# Redesigning a minibinder against Aerococcus single-stranded DNA-binding protein

The target is single-stranded DNA-binding protein from Aerococcus.

Target sequence: MNQVACIGRLAVDVEIKEFANGNAVLNNLIAINRRNSQKQEADFIPIVAWNGTARLIAKYLEKGDELGLVGRIQSRRYENKAGHNQTAIEIVISDVTFLRKKVSDADKVMTIQVAKD

Starting binder sequence: GELTVTTHRALTERNAREILRRYERELRRYAGNRRVVLLIRVQIRLLRRFIAKGDFPPEIVTVRQ

This is the structural model for those sequences.
């Protein structure tokens, strides 16, 4: 089993990258405050979102916004500029949830479902 | 590539506590699905923190893959 859940804030500017094949990716950091830390310390954990999840994060959230997520831990190997193999650890987001303030009284509580692939 | 987007609004503290009770029932309903249980627990924790702050009204947005 490989599952992680956390609540934190987006730590860098929200940017989305689109590929020719129609895929989209969003890379960011989630800042997670350490419980009972007297120094107000945070962990900054790499996160990645794909496609519809990436687009919805980019649509609704900005740097500093709070979100909850469920995902999996993934290692990714890459070659740095010096030609050395490196390993990065990141959370691949499967689910994201957040609170936002209603803008007008006309807004309604609704459930939005997107068709499954 | 599949998404479910769900929104709930807590217009008052009473509505927020009603949504919280709904999430608690959903925990029991989906107890066999760990990903869904984790998501509901995250929703509950966010909503409880919001209720404690008193910043109304929130809109709870959830995006599932």
């Amino acid at each position: 089993m490989n599952q992680v859940a956390c609540i934190g804030r987006l730590a860098v500017d929200v940017e989305i990258k689109e590929f020719a094949n129609g895929n989209a990716v969003l890379n960011n950091l989630i800042a997670i405050n350490r419980r009972n830390s007297q120094k107000q310390e945070a962990d900054f954990i790499p996160i990645v979102a794909w496609n519809g999840t990436a687009r919805l994060i980019a649509k609704y959230l900005e740097k500093g916004d709070e979100l909850g997520l469920v995902g999996r831990i993934q290692s990714r190997r890459y070659e740095n500029k010096a030609g050395h193999n490196q390993t990065a650890i990141e959370i691949v987001i499967s689910d994201v949830t957040f609170l936002r303030k209603k803008v007008s009284d006309a807004d309604k509580v609704m459930t939005i479902q997107v068709a499954k692939d | 590539g599949e998404l479910t987007v769900t929104t709930h609004r807590a217009l008052t503290e009473r509505n927020a506590r009603e949504i919280l009770r709904r999430y608690e029932r959903e925990l029991r309903r989906y107890a066999g699905n760990r990903r869904v249980v984790l998501l509901i627990r995250v929703q509950i924790r966010l909503l409880r923190r919001f209720i404690a702050k008193g910043d109304f009204p929130p809109e709870i947005v959830t995006v599932r893959q």

None of these binders has been made or assayed, so every structure and binding effect is a prediction.

## 1. T7I, L46M and R49Y

The starting design is the first baseline. Its Thr7 grazes target residues Val109 to Ile112, its Leu46 rests on target Ile7, Glu66 and Thr97, and its Arg49 forms a salt bridge with target Glu66.

The variant scores far below the baseline and is dropped. It cannot be placed reliably on the target, so there are no contacts to show which change, or combination, is responsible.

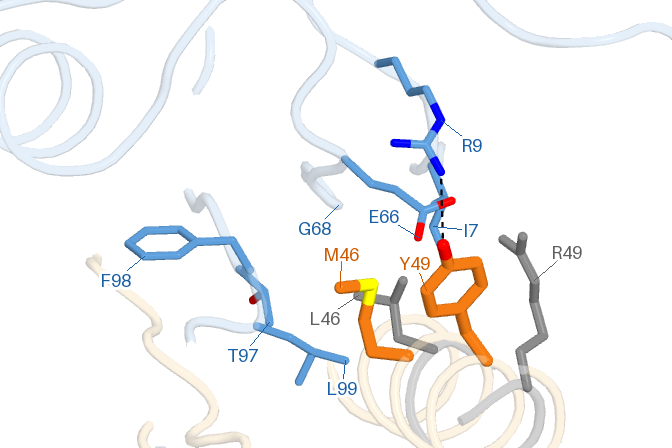
L46M and R49Y near target Ile7, Glu66, Thr97 and Leu99, with old side chains in gray, new ones in orange and target residues in blue. These views use one predicted model apiece and draw its polar contacts as dashes; only those that persist from model to model count as bonds in the text.

## 2. R34L and Q65H

Arg34, in the binder's second helix, touches target Met1. The binder's terminal Gln65 lies against target Ser94 and makes backbone hydrogen bonds with Ser94 and Asp95.

This variant is a better predicted binder and becomes the baseline. Leu34 reaches target Gln3 as well as Met1, and His65 keeps the backbone bonds, though binder Val5 loses its packing against target Ile112. Leucine may fit the target's N-terminus more snugly than a long, charged arginine, but neither change is tested alone.

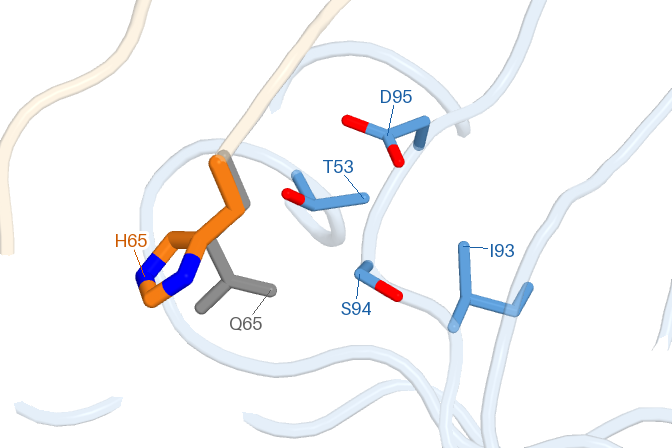
Q65H beside target Thr53, Ile93, Ser94 and Asp95.

## 3. Y30F, L46P and L47M

Tyr30, in the binder's first helix, contacts target Ala115. In the second helix, Leu46 sits against target Ile7, Glu66, Thr97 and Leu99, while Leu47 only brushes Leu99.

The variant underperforms badly in silico, with no dependable binding arrangement, and is discarded. Proline is the likeliest culprit among these changes, because it lacks the amide hydrogen needed for helical hydrogen bonding and could distort this contact helix.

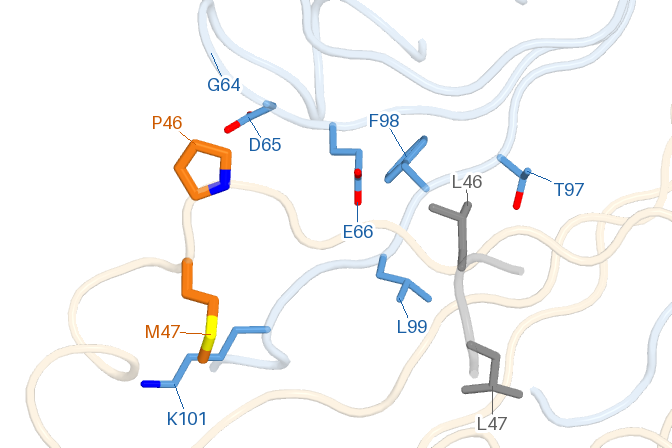
L46P and L47M, overlaid on the baseline's pose, near target Glu66, Thr97 and Leu99.

## 4. V5I and L38I

Val5, in the binder's first strand, makes faint contact with target Leu56. Leu38, in the second helix, nestles against target Ala5 and Val70.

The result is a far poorer predicted binder, so the baseline stays. No trustworthy complex is available to explain it. Isoleucine branches closer to the backbone than leucine and might fit the helix poorly, but the added bulk at position 5 could also matter.

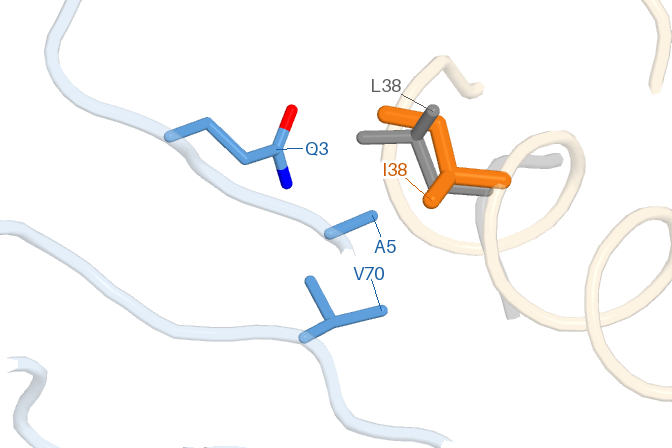
L38I near target Gln3, Ala5 and Val70.

## 5. T7I and P58D

In the current baseline, binder Thr7 shares a backbone hydrogen bond with target Thr111. Pro58, in the binder's second strand, leans on target Leu99.

The variant comes out ahead in the prediction, and both changes are kept. The binder shifts, and its Ile7 pairs with the backbone of target Met110. Asp58 pairs with the backbone of target Arg100, contacts Lys101 to Val103, and hydrogen-bonds to the backbone of Lys102 and Val103. Elsewhere, binder Val5 gains a backbone bond with target Ile112, His8 meets target Val109, and Asp55 forms a salt bridge with target Lys101.

Replacing proline frees a backbone amide, and aspartate plausibly suits this positively charged stretch. The credit cannot be divided between the changes, however.

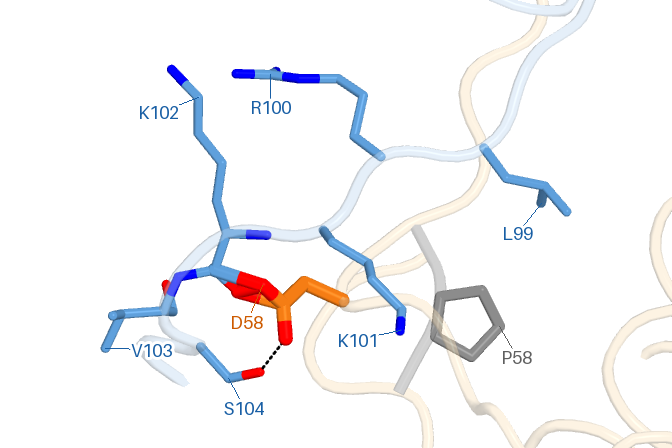
P58D alongside target Leu99, Arg100, Lys101, Lys102 and Val103.

## 6. H8Y, R9K and L11G

In the binder's first strand, His8 touches target Val109 and Arg9 touches target Met110. Leu11, in the following loop, has no lasting target contact.

Predicted to bind more tightly, this variant takes over as the baseline. Tyr8 stays on Val109, Lys9 skims target Asp105, Ala106 and Lys108, and Gly11 still has no steady partner. Binder Phe56 gains a backbone hydrogen bond to target Lys101, while binder Val42 loses contact with target Thr97. These small rearrangements do not clearly explain the gain.

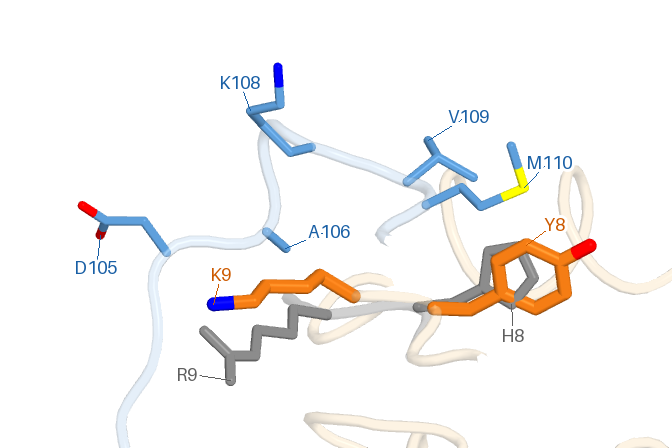
H8Y and R9K near target Asp105, Lys108, Val109 and Met110.

## 7. L39A

Leu39, in the binder's second helix, lies against target Val70 and Asp95.

The variant scores below the baseline and is set aside. Ala39 still touches Asp95 but no longer reaches Val70. Although binder Arg64 gains a salt bridge with Asp95, binder residues 61 to 63 lose some of their contacts with target Val96 and Thr97. Leucine's bulk probably both covers Val70 and helps seat the binder's second strand.

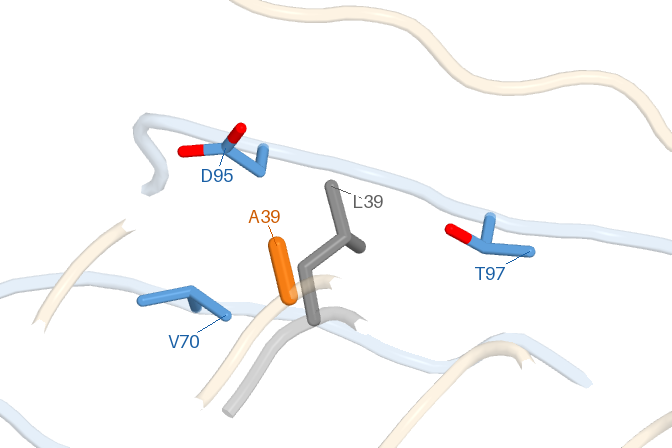
L39A beside target Val70, Asp95 and Thr97.

## 8. R35Q and V61T

Arg35, in the binder's second helix, forms a salt bridge with target Asp95. Val61, in the second strand, makes backbone hydrogen bonds with target Thr97 and Phe98 and rests against Phe98 and Arg100.

This variant is predicted to bind more weakly and is not kept. Gln35 trades the salt bridge for hydrogen bonds to target Gln3 and Asp95. Thr61 retains the backbone bonds and the Phe98 contact but loses Arg100. The cost may come from the missing charge pair, from a polar hydroxyl beside an aromatic ring, or from both.

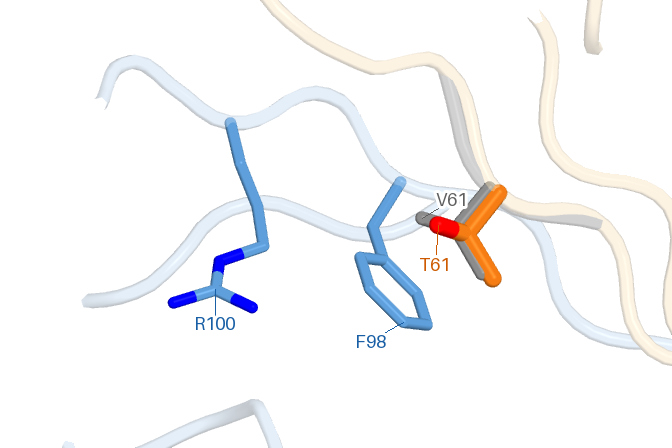
V61T next to target Phe98 and Arg100.

## 9. R64K

Arg64, in the binder's second strand, lies against target Asp95.

The prediction is essentially level, and the baseline keeps arginine. Lys64 makes the same contact, suggesting that either long, positive side chain serves here.

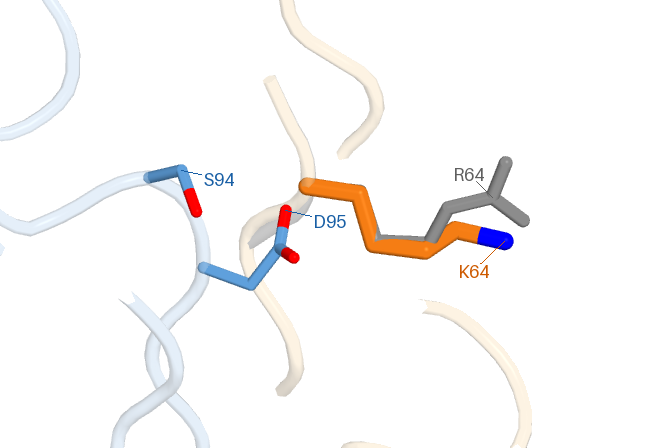
R64K near target Ser94 and Asp95.

## 10. L39Y

Binder Leu39, which contacts target Val70 and Asp95, is now exchanged for an aromatic residue.

The variant falls far behind in the prediction, so leucine stays. Tyr39 touches the same partners and binder Lys9 gains contact with target Val109, but binder Thr62 loses its hydrogen bond to target Thr97. The contacts hardly account for so large a drop. Taken with L39A, it suggests a space suited to leucine, which alanine underfills and tyrosine crowds.

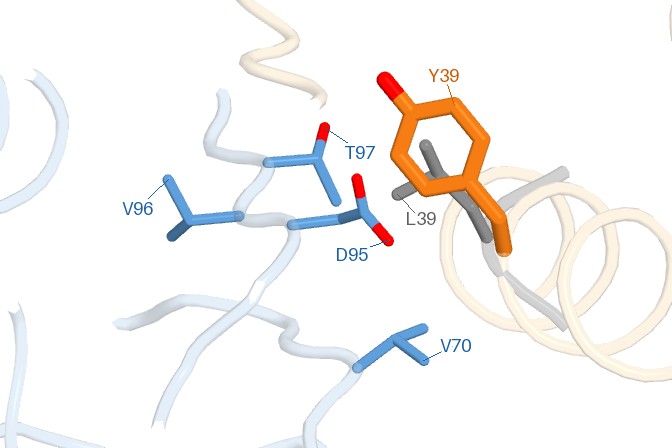
L39Y among target Val70, Asp95, Val96 and Thr97.

## 11. R22E, R49Y and H65Q

Arg22, in the binder's first helix, just reaches target Val109. Binder Arg49 pairs its charge with target Glu66, and His65 bonds through its backbone to target Ser94 and Asp95.

The variant scores about the same as the baseline, which is retained. Glu22 has no steady target contact, Tyr49 only grazes Glu66, and Gln65 preserves the backbone bonds. The Glu66 salt bridge therefore seems dispensable, unless the other changes offset its loss.

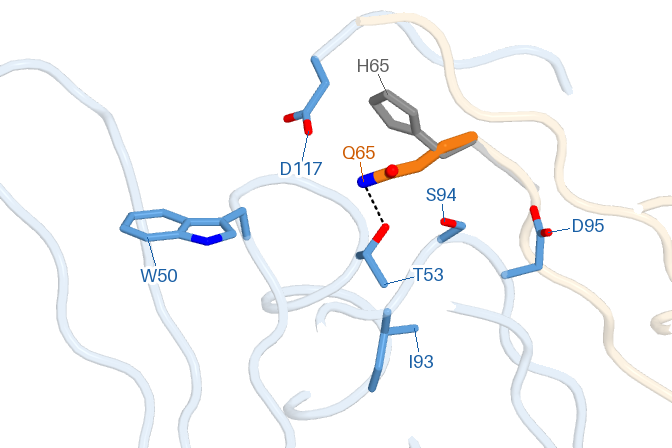
H65Q near target Trp50, Thr53, Ser94 and Asp95.

## 12. L46M

Binder Leu46 sits in the second helix against target Ile7, Glu66, Thr97 and Leu99.

This variant outperforms the baseline in silico and replaces it. Met46 keeps target Ile7, Glu66 and Leu99, gives up Thr97, and adds Leu67 and Gly68. Its flexible, unbranched chain probably settles into the shallow surface over the glycine. Both L46M and T7I appeared in the low-scoring first variant, a reminder that a combination's outcome says little about each change in another setting.

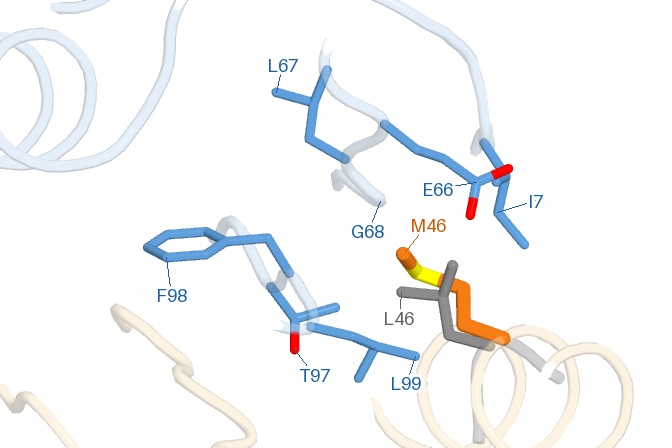
L46M against target Ile7, Glu66, Leu67, Gly68 and Leu99.

## 13. G1N and V42W

The binder's Gly1 shares a backbone hydrogen bond with target Asp117. Val42, in the second helix, covers target Ile7 and Gly68.

The variant is predicted to bind far more weakly and is dropped. Asn1 keeps its bond, while Trp42 spreads onto target Glu66, Leu67 and Thr97. Binder Arg35 gains target Gln3 and Val70, but binder Leu34 loses target Met1 and Gln3, and Leu39 loses target Asp95. The large ring probably pushes the helix out of its seat, though an effect of G1N is not excluded.

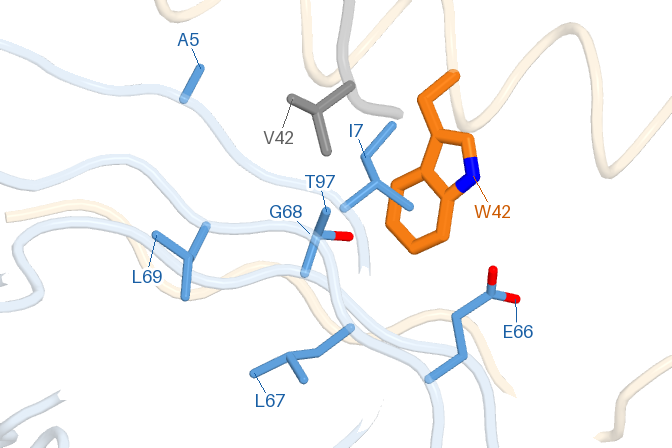
V42W over target Ile7, Glu66, Leu67, Gly68 and Thr97.

## 14. Q43F and F50Y

In the binder's second helix, Gln43 contacts target Thr97, and Phe50 contacts target Leu99 and Lys101.

This is a much poorer predicted binder, and neither change is kept. Phe43 scarcely reaches Thr97, while Tyr50 keeps Leu99, leaves Lys101 and hydrogen-bonds to target Glu66. Binder Met46 loses target Gly68, and His65 swaps its backbone pairing with target Ser94 for another hydrogen bond to that backbone. Either change may disturb the helix's packing by more than the Glu66 bond repays.

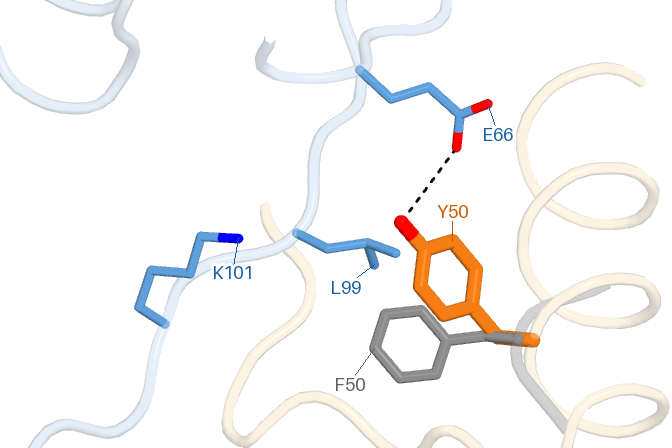
F50Y near target Glu66, Leu99 and Lys101.

## 15. F50R, F56I and H65Q

Binder Phe50 rests on target Leu99 and Lys101. In the binder's loop regions, Phe56 bonds through its backbone to target Lys101, and His65 does so to target Ser94 and Asp95.

The variant scores above the baseline and is carried forward. Arg50 keeps only the Leu99 contact, Ile56 preserves its backbone bond, and Gln65 adds a hydrogen bond to target Thr53. That bond may help, but it is absent with the same change in variant 11, and variant 2 improved with the reverse change. Replacing the phenylalanines could matter as much.

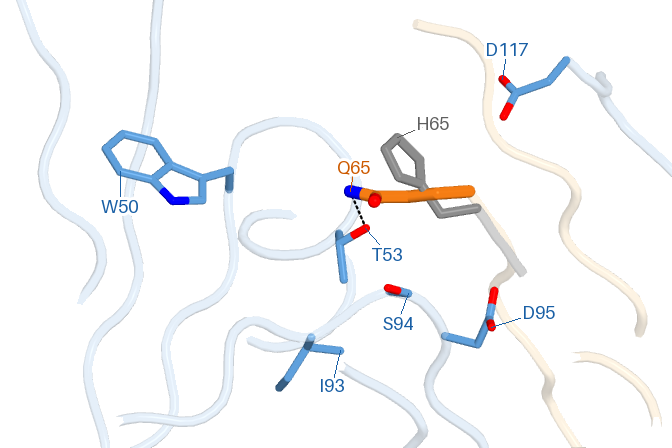
H65Q with target Trp50, Thr53, Ser94 and Asp95.

## 16. L3E and R35K

Leu3, near the binder's N-terminus, touches target Gly52 and pairs with the backbone of target Ala115. Binder Arg35 holds its salt bridge with target Asp95.

Predicted binding is about unchanged, so the baseline stands. Glu3 loses the Ala115 bond but gains one to the backbone of Gly52. Lys35 keeps the salt bridge and also touches target Gln3, which suggests that positive charge matters more here than arginine itself.

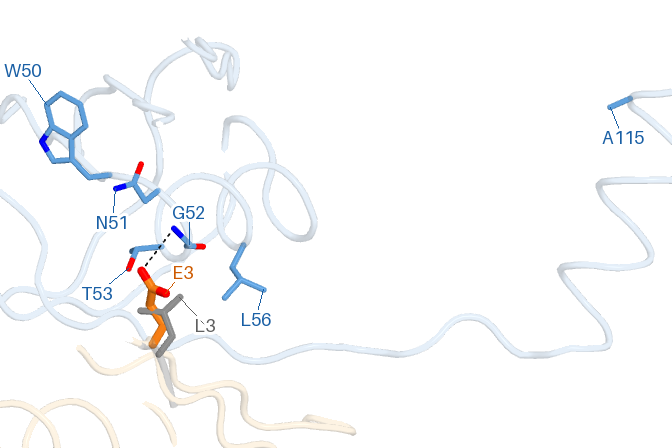
L3E near target Asn51, Gly52, Thr53 and Ala115.

## The resulting design and what the predictions favor

The best design overall is variant 15, a far better predicted binder than the start, with a confidently modelled interface. It carries T7I, H8Y, R9K, L11G, R34L, L46M, F50R, F56I and P58D, and position 65 is back to glutamine.

Final binder sequence: GELTVTIYKAGTERNAREILRRYERELRRYAGNLRVVLLIRVQIRMLRRRIAKGDIPDEIVTVRQ

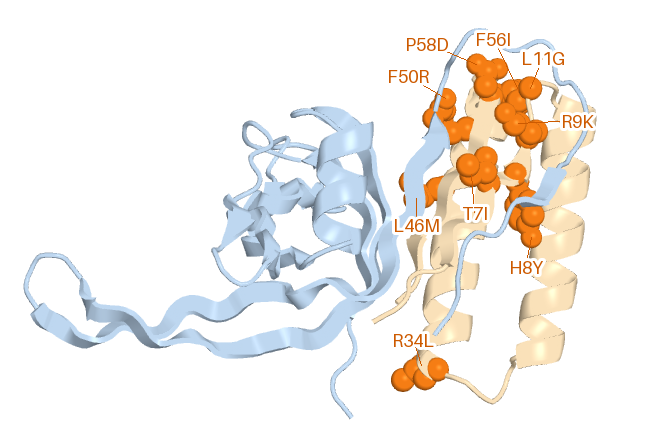
The whole final complex, with the target in pale blue, the binder in pale orange and side chains that differ from the start as orange spheres.

The predictions favor a binder helix with medium-sized nonpolar side chains lying across the target's strands: Leu38 and Leu39 around target Val70, and Val42 and Met46 over target Ile7 and Gly68. At the edge of this patch, leucine appears to suit position 34, and arginine or lysine at 35 complements target Asp95.

They also favor binder residues 58 to 65 pairing backbone to backbone along target Ser94 to Arg100. Here the best design places nonpolar Val61 and Val63 against target Phe98 and Val96, and acidic Asp55, Asp58 and Glu59 beside the basic target stretch from Arg100 to Lys102. Position 64 accepts arginine or lysine, and 65 accepts glutamine or histidine.

The clearest things to avoid are alanine and tyrosine at binder position 39. Proline within the contact helix, large aromatics at 42 or 43, isoleucine at 38, a neutral residue at 35 and a polar one at 61 also accompany poorer predictions, though each appears only alongside other changes.